Researcher: The target is the molybdopterin synthase sulfur carrier subunit from Aquificota: MVEIRYFSILRDKIGKEKEEIEFKGSISELRKFLLTKYPELKNILDSVKFAVNEEYVDDNHKVSDGDRVALIPPVSGG

The starting antibody Fv, numbered sequentially along its heavy (H:) and light (L:) chains, is: VH: EVQLQQSGAEVVRSGASVKLSCTASGFTVTDAIVHWVKQRPEKGLEWIGWIFNAPNTAYVPKFQGKATMTADTSSNTAYLQLSSLTSEDTAVYYCNAQILDDDRLKDYWGQGTLVTVSA VL: DIVMTQSQKFMSTSVGDRVSITCKASQNVAITLAWYQQKPGQSPKLMIYSASNRYTGVPDRFTGSGSGTDFTLTISNMQSEDLADYFCQQWFSTPYTFGAGTKLELK

Modelled complex:
């Protein structure tokens, strides 16, 4: 299981602080999965930064079982 | 043209297994979230699970061990295998692919496959 | 499991009418609510997603509204081709459960 944490506008719009999914793949693939699940949030999801286990990562980073992934949106308004 | 083409109707014996196919045209099946949905007249629509960029899957608990979802990129096909069939498995089974294409949600359904379980 | 309740199993209507179909979730699903149309012998067709977004090609007479637990699909100026079963589905958490459906019929 991967724990995904949502902050600020993402948390408010999605209606959850966190969720768990069985997921293995890159951050790029996880972004695609979340974009498909929350198509109305495309602008926000395209601009978030990902942190895995409290460290910022790029889109090539591999996520696997036990990881905690934070989606950190940009400052409000952009 | 985008299509999901499902395999033809099946009549199978109780206790046997069946493997249903769902072949995509016009998009890559592993780029989509593929859902499987069971429909019986009196039970309505039941969500079975999703598969995304195999091997990522999620199942409703009651289908764990009953259903196995896989996908094959070379044939661009998603599969649903049902094991230990009983009369409760008689239903139409749909594949439903969701993909983000050009920043828009695309939602495609196969035509459904009737599975009939005989005694 | 989140239970999706469509309290009206059947609705009688006439061409030109305004029709409202309701769906109630047993818990808050935010806006992660979809509406489907299904005609006999056909697969479901997505009409509305994210509570209020019309899917591509869906006529503007179809309007989705609501958030949280109470959702409505409204068909203005009902047409004969709109006679079908309508199902809601929540995409909030697995299992992604469906409502039992509301069948529109002619008076």
């Amino acid at each position: 299981m991967v724990e995904i944490r949502y902050f600020s506008i993402l948390r408010d719009k999605i209606g959850k602080e966190k969720e768990e999914i069985e997921f293995k793949g890159s951050i790029s693939e996880l972004r695609k999965f979340l974009l498909t699940k929350y198509p109305e949030l495309k602008n926000i999801l395209d601009s978030v930064k990902f942190a895995v286990n409290e460290e910022y990562v790029d889109d090539n980073h591999k996520v696997s079982d036990g990881d905690r992934v934070a989606l950190i949106p940009p400052v409000s308004g952009g | 043209e985008v299509q999901l083409q499902q395999s033809g109707a099946e009549v199978v014996r109780s206790g046997a297994s069946v493997k249903l196919s769902c072949t995509a045209s016009g998009f890559t099946v592993t780029d989509a979230i593929v859902h499987w949905v069971k429909q019986r007249p009196e039970k309505g629509l039941e969500w079975i699970g999703w598969i995304f960029n195999a091997p990522n899957t999620a199942y409703v608990p009651k289908f764990q061990g009953k259903a196995t979802m896989t996908a094959d990129t070379s044939s661009n096909t998603a599969y649903l295998q049902l094991s230990s069939l009983t009369s409760e498995d008689t239903a139409v089974y749909y594949c439903n692919a969701q993909i983000l294409d050009d920043d828009r949600l695309k939602d495609y359904w196969g035509q459904g496959t009737l599975v009939t379980v005989s005694a | 499991d989140i239970v999706m309740t469509q309290s009206q199993k059947f609705m009688s209507t006439s061409v030109g009418d305004r029709v409202s179909i309701t769906c109630k979730a047993s818990q808050n699903v935010a806006i992660t609510l979809a509406w489907y149309q299904q005609k006999p012998g056909q697969s479901p067709k997505l009409m509305i997603y994210s509570a209020s977004n019309r899917y591509t090609g869906v006529p503007d007479r179809f309007t989705g509204s609501g958030s949280g637990t109470d959702f409505t699909l409204t068909i203005s100026n009902m047409q004969s081709e709109d006679l079908a079963d309508y199902f809601c589905q929540q995409w909030f958490s697995t299992p992604y459960t469906f409502g039992a459906g509301t069948k529109l019929e002619l008076k």

Modeller: Every structure and binding effect here is computed rather than measured.

Researcher: Is the target held more firmly with H:phenylalanine 52 to tryptophan, H:asparagine 56 to aspartate, L:tyrosine 49 to valine and L:serine 50 to aspartate?

Modeller: No, far less firmly, with no reliable predicted pose. H:Phe52 lay against the target's Phe23, Lys32 and Phe33 (unprefixed residues are always the target's). Tryptophan may crowd them, while L:Asp50 may repel Glu40, the serine's hydrogen-bond partner.

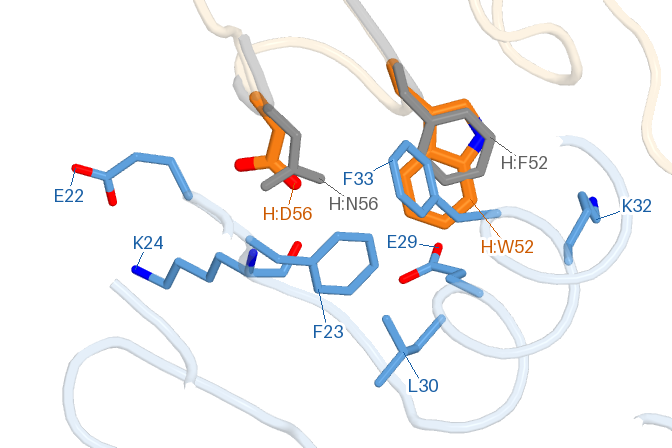
H:Phe52 to tryptophan and H:Asn56 to aspartate, overlaid on the baseline pose near Phe23 and Phe33, with old side chains gray, new ones orange and target residues blue. These views use one predicted model apiece and draw its polar contacts as dashes; only those that persist from model to model count as bonds in the text.

Researcher: Do H:phenylalanine 52 to leucine and H:leucine 100 to glutamate make a stronger or weaker binder?

Modeller: Much weaker in prediction, without a dependable pose. Losing the ring and putting a charge beside hydrophobic Leu35 could both hurt.

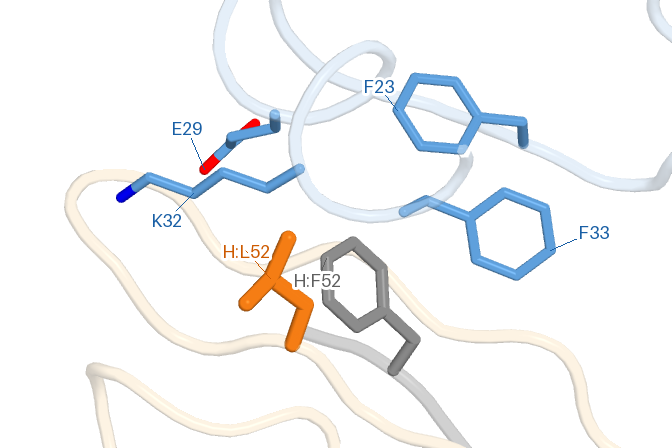
H:Phe52 to leucine, near Phe23 and Phe33.

Researcher: Is H:threonine 57 to aspartate an improvement?

Modeller: No, a large predicted step backward, with placement uncertain. The threonine only grazed Glu22, so repulsion between acids is a plausible cause.

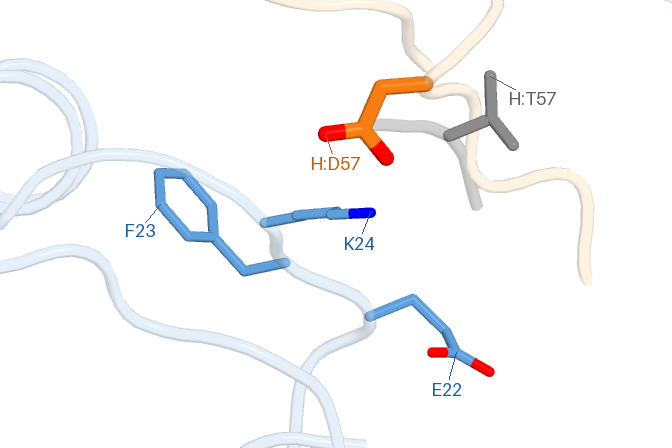
H:Thr57 to aspartate, overlaid on the baseline pose near Glu22.

Researcher: Does binding tighten with H:isoleucine 33 to leucine, H:glutamine 98 to tyrosine, L:threonine 32 to leucine and L:serine 50 to alanine?

Modeller: No, it is predicted to loosen. H:Leu33 keeps Phe33 but loses Thr36, and H:Tyr98 still only brushes Thr36. L:Ala50 cannot hydrogen-bond to Glu40, and L:Ile31 loses that residue too. L:Leu32 gains packing against Ile14 and Tyr38, apparently too little to compensate.

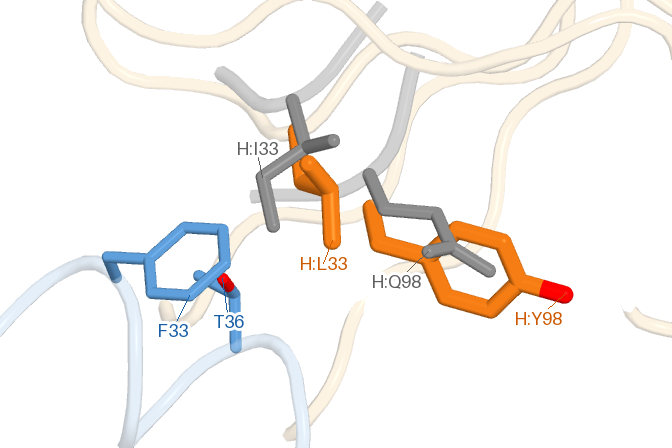
H:Ile33 to leucine and H:Gln98 to tyrosine, near Phe33 and Thr36.

Researcher: Stronger or weaker with H:phenylalanine 52 to tryptophan and L:tryptophan 91 to valine?

Modeller: Far weaker, by prediction, and no pose is trustworthy. The larger ring may not fit, or valine may remove bulk that supports the light-chain loop near Lys37.

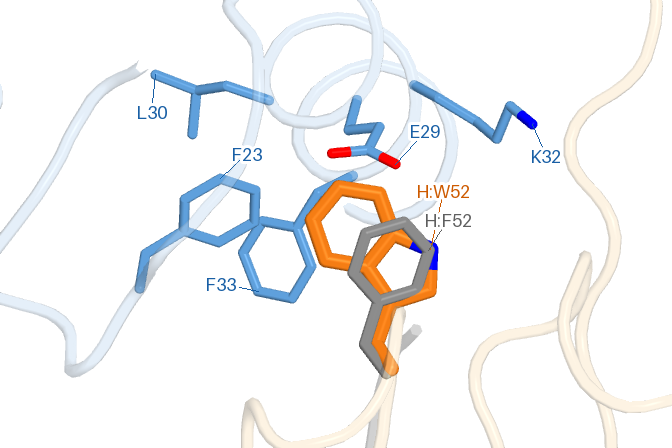
H:Phe52 to tryptophan, overlaid on the baseline pose near Phe23 and Phe33.

Researcher: Do H:isoleucine 33 to lysine, H:phenylalanine 52 to histidine, H:aspartate 103 to glutamine and L:phenylalanine 92 to methionine improve on the baseline?

Modeller: No, the prediction is far worse, with no settled pose. Two hydrophobic neighbours of Phe33 turn polar, and the charge pairing with Lys42 is removed. Any of these could contribute.

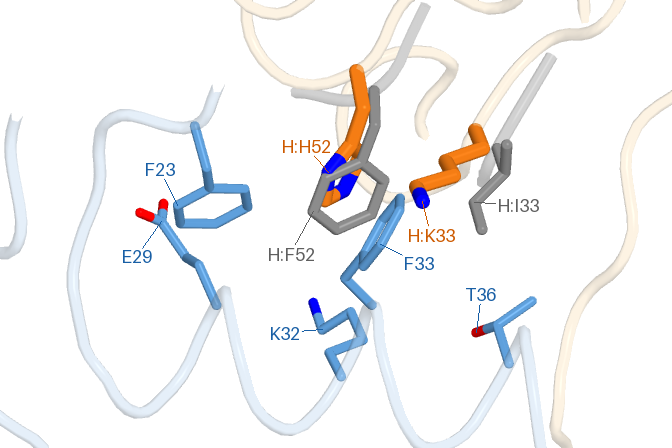
H:Ile33 to lysine and H:Phe52 to histidine, overlaid on the baseline pose near Phe33 and Thr36.

Researcher: Is the grip firmer with H:phenylalanine 52 to aspartate, H:aspartate 103 to asparagine, L:threonine 32 to proline and L:phenylalanine 92 to isoleucine?

Modeller: No, it is expected to be far looser, and the pose is unresolved. Aspartate is a poor partner for aromatic rings, and proline may distort its loop. L:Phe92, which rested on Gly15 and Lys16, also loses its ring.

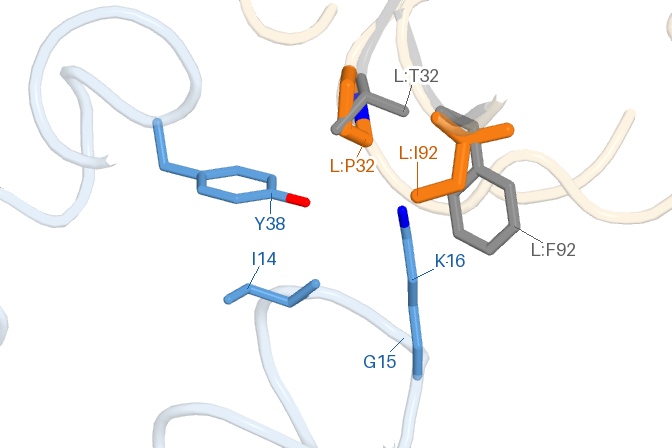
L:Phe92 to isoleucine and L:Thr32 to proline, overlaid on the baseline pose near Gly15, Lys16 and Tyr38.

Researcher: Which way does binding go with H:leucine 105 to alanine, L:alanine 30 to histidine, L:serine 50 to proline and L:phenylalanine 92 to methionine?

Modeller: Sharply down in prediction, leaving no credible pose. Alanine offers less to Pro39, proline lacks the hydroxyl for Glu40, and histidine may crowd Lys13 through Gly15. Their effects cannot be separated.

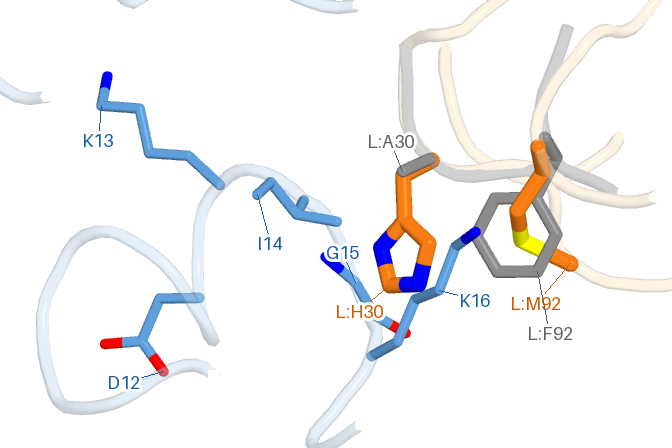
L:Phe92 to methionine and L:Ala30 to histidine, overlaid on the baseline pose near Lys13 through Lys16.

Researcher: Is there a gain from H:isoleucine 33 to arginine, H:leucine 100 to isoleucine, L:tryptophan 91 to phenylalanine and L:tyrosine 96 to tryptophan?

Modeller: No, a large computed loss, with no convincing pose. Arginine brings charge where isoleucine met Phe33 and Thr36, and L:Tyr96, which hydrogen-bonded to Lys37, gives up its hydroxyl. Either might matter.

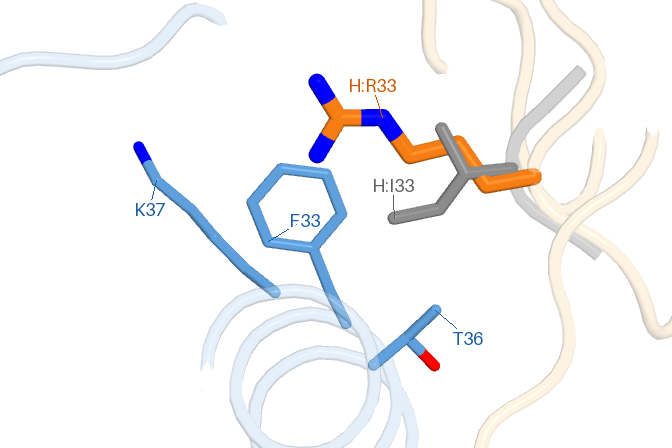
H:Ile33 to arginine, overlaid on the baseline pose near Phe33, Thr36 and Lys37.

Researcher: Does H:phenylalanine 52 to isoleucine alone hold the target more firmly?

Modeller: No, far less firmly in prediction, and the pose becomes unreliable. Hydrophobicity is evidently insufficient here: Phe23 and Phe33 seem to favor a flat ring over a branched side chain.

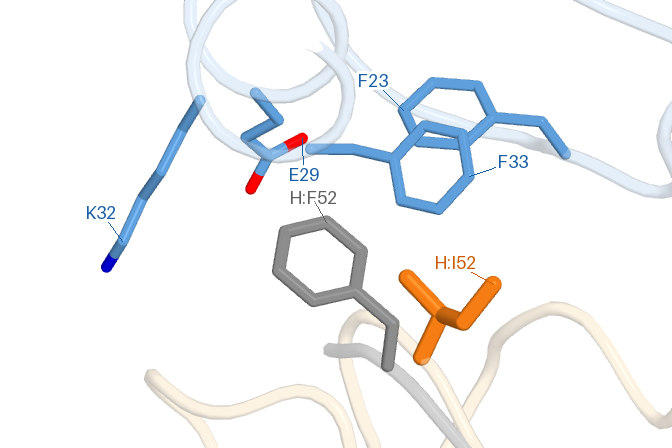
H:Phe52 to isoleucine, near Phe23 and Phe33.

Researcher: Stronger or weaker with H:leucine 105 to isoleucine and L:serine 50 to arginine?

Modeller: Much weaker as modelled, with no clear placement. Arginine could in principle pair with Glu40, but may be too long for the serine's space. Isoleucine may also fit Pro39 less well.

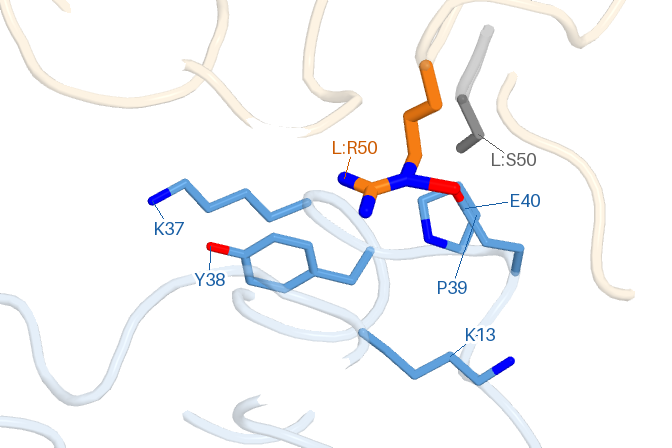
L:Ser50 to arginine, near Pro39 and Glu40.

Researcher: Does H:aspartate 31 to glutamate improve things?

Modeller: No, the prediction is roughly equal. The salt bridge to Lys32 fades to a glancing touch, suggesting that this particular bridge contributes little.

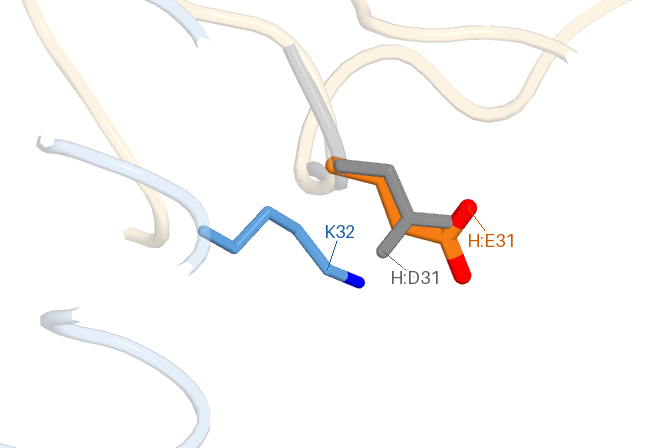
H:Asp31 to glutamate, near Lys32.

Researcher: Is binding firmer with L:threonine 32 to serine?

Modeller: Yes, it is predicted to be firmer, and this mutant becomes the baseline. Both residues merely skim Tyr38, so the contacts do not explain the gain.

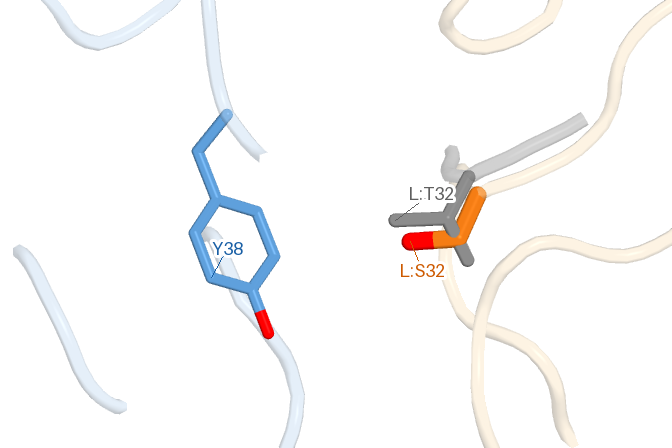
L:Thr32 to serine, near Tyr38.

Researcher: Stronger or weaker with H:phenylalanine 52 to tyrosine, H:asparagine 53 to leucine, H:leucine 100 to tyrosine and L:tryptophan 91 to tyrosine?

Modeller: Stronger in prediction, and all four carry forward. H:Tyr100 extends beyond Leu35 to Thr36, Pro39 and Lys42, with a backbone hydrogen bond to Thr36. H:Tyr52 keeps both aromatic partners and trades Lys32 for Glu29, hydrogen-bonding to its backbone. H:Leu53 replaces a hydrogen bond to Glu29 with packing, and L:Tyr91 settles against Lys37.

The H:Asp31 salt bridge and L:Tyr96 hydrogen bond disappear. Broader packing may outweigh them, though no single edit can take the credit.

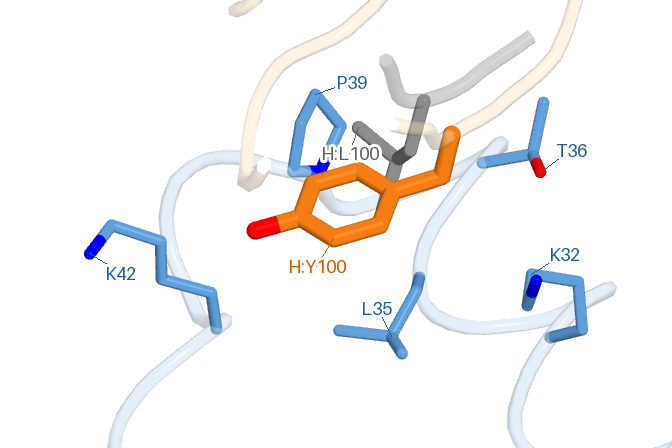
H:Leu100 to tyrosine, near Leu35, Thr36, Pro39 and Lys42.

Researcher: Do H:leucine 53 to glutamate, H:tyrosine 100 to aspartate, L:tyrosine 49 to arginine and L:asparagine 53 to serine improve on that?

Modeller: No, they are a large predicted step backward, with no dependable pose. H:Glu53 would face the like charge of Glu29, and two rings that covered Pro39 become charged residues, probably a poor match for its nonpolar surface.

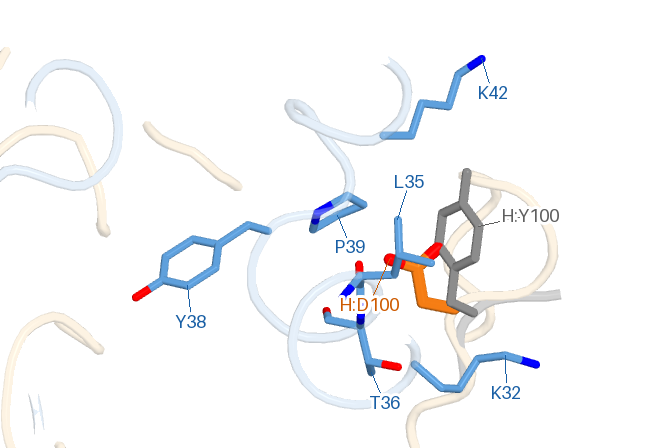
H:Tyr100 to aspartate, overlaid on the baseline pose near Leu35 and Pro39.

Researcher: Is the target held more firmly with H:tyrosine 52 to phenylalanine, H:leucine 53 to asparagine, L:isoleucine 31 to arginine and L:serine 32 to glutamine?

Modeller: No, about as firmly in prediction, so the baseline stays. H:Phe52 keeps the packing without the hydrogen bond, H:Asn53 bonds to Glu29 again, and the H:Asp31 salt bridge returns. L:Arg31 loses Glu40 and finds no stable partner, while L:Gln32 lies against Tyr38 and hydrogen-bonds to Ile14's backbone. Gains and losses may cancel.

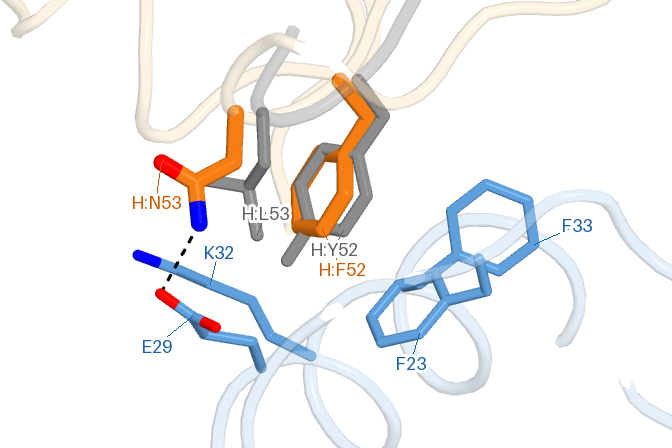
H:Tyr52 to phenylalanine and H:Leu53 to asparagine, near Phe23, Glu29 and Phe33.

Researcher: Stronger or weaker with H:isoleucine 99 to glutamate and H:tyrosine 100 to phenylalanine?

Modeller: A stronger predicted binder, and both edits are kept. The isoleucine only brushed Thr36, whereas H:Glu99 lies along Lys32 and forms a salt bridge with it. H:Phe100 retains all the tyrosine's contacts, so the hydroxyl looks dispensable. The bridge plausibly helps, but is not isolated.

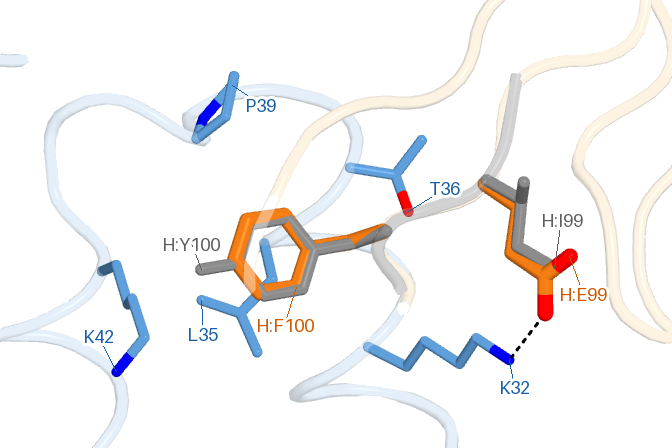
H:Tyr100 to phenylalanine and H:Ile99 to glutamate, near Lys32, Leu35 and Pro39.

Researcher: Which design is best overall?

Modeller: This last mutant, predicted to bind far better than the start, with a confidently modelled interface. It carries H:Tyr52, H:Leu53, H:Glu99, H:Phe100, L:Ser32 and L:Tyr91.

Its sequence is: VH: EVQLQQSGAEVVRSGASVKLSCTASGFTVTDAIVHWVKQRPEKGLEWIGWIYLAPNTAYVPKFQGKATMTADTSSNTAYLQLSSLTSEDTAVYYCNAQEFDDDRLKDYWGQGTLVTVSA VL: DIVMTQSQKFMSTSVGDRVSITCKASQNVAISLAWYQQKPGQSPKLMIYSASNRYTGVPDRFTGSGSGTDFTLTISNMQSEDLADYFCQQYFSTPYTFGAGTKLELK

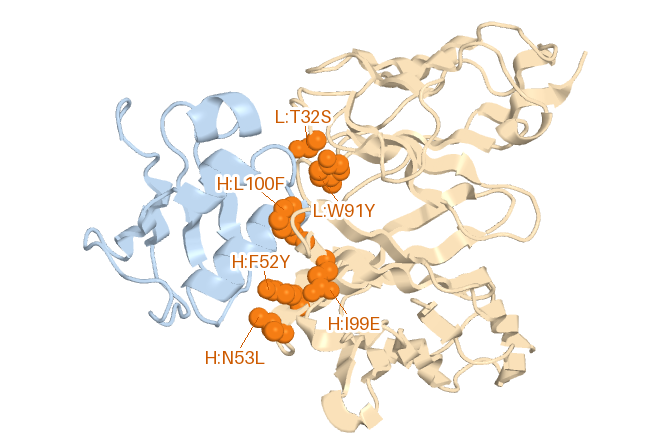
The whole final complex, with the target pale blue, the binder pale orange and side chains changed from the start as orange spheres.

Researcher: What does this target want from a binder?

Modeller: The predictions favor phenylalanine or tyrosine at H:52, against Phe23 and Phe33, and at H:100, across Leu35, Thr36, Pro39 and Lys42. H:Ile33 and H:Trp50 help cover Phe33, H:Leu105 and L:Tyr49 cover Pro39, and L:Tyr91 and L:Phe92 meet Lys37 and Lys16.

Around this packing, they favor acids at H:99 and H:103 for Lys32 and Lys42, hydrogen bonds from H:Asn56 to Lys24's backbone and L:Ser50 to Glu40, and serine over threonine at L:32.

They disfavor losing the ring at H:52 or adding an acid at H:57, near Glu22. Less certainly, since these edits came in groups, they argue against tryptophan at H:52, charges at H:33 or H:100, and replacing L:Ser50.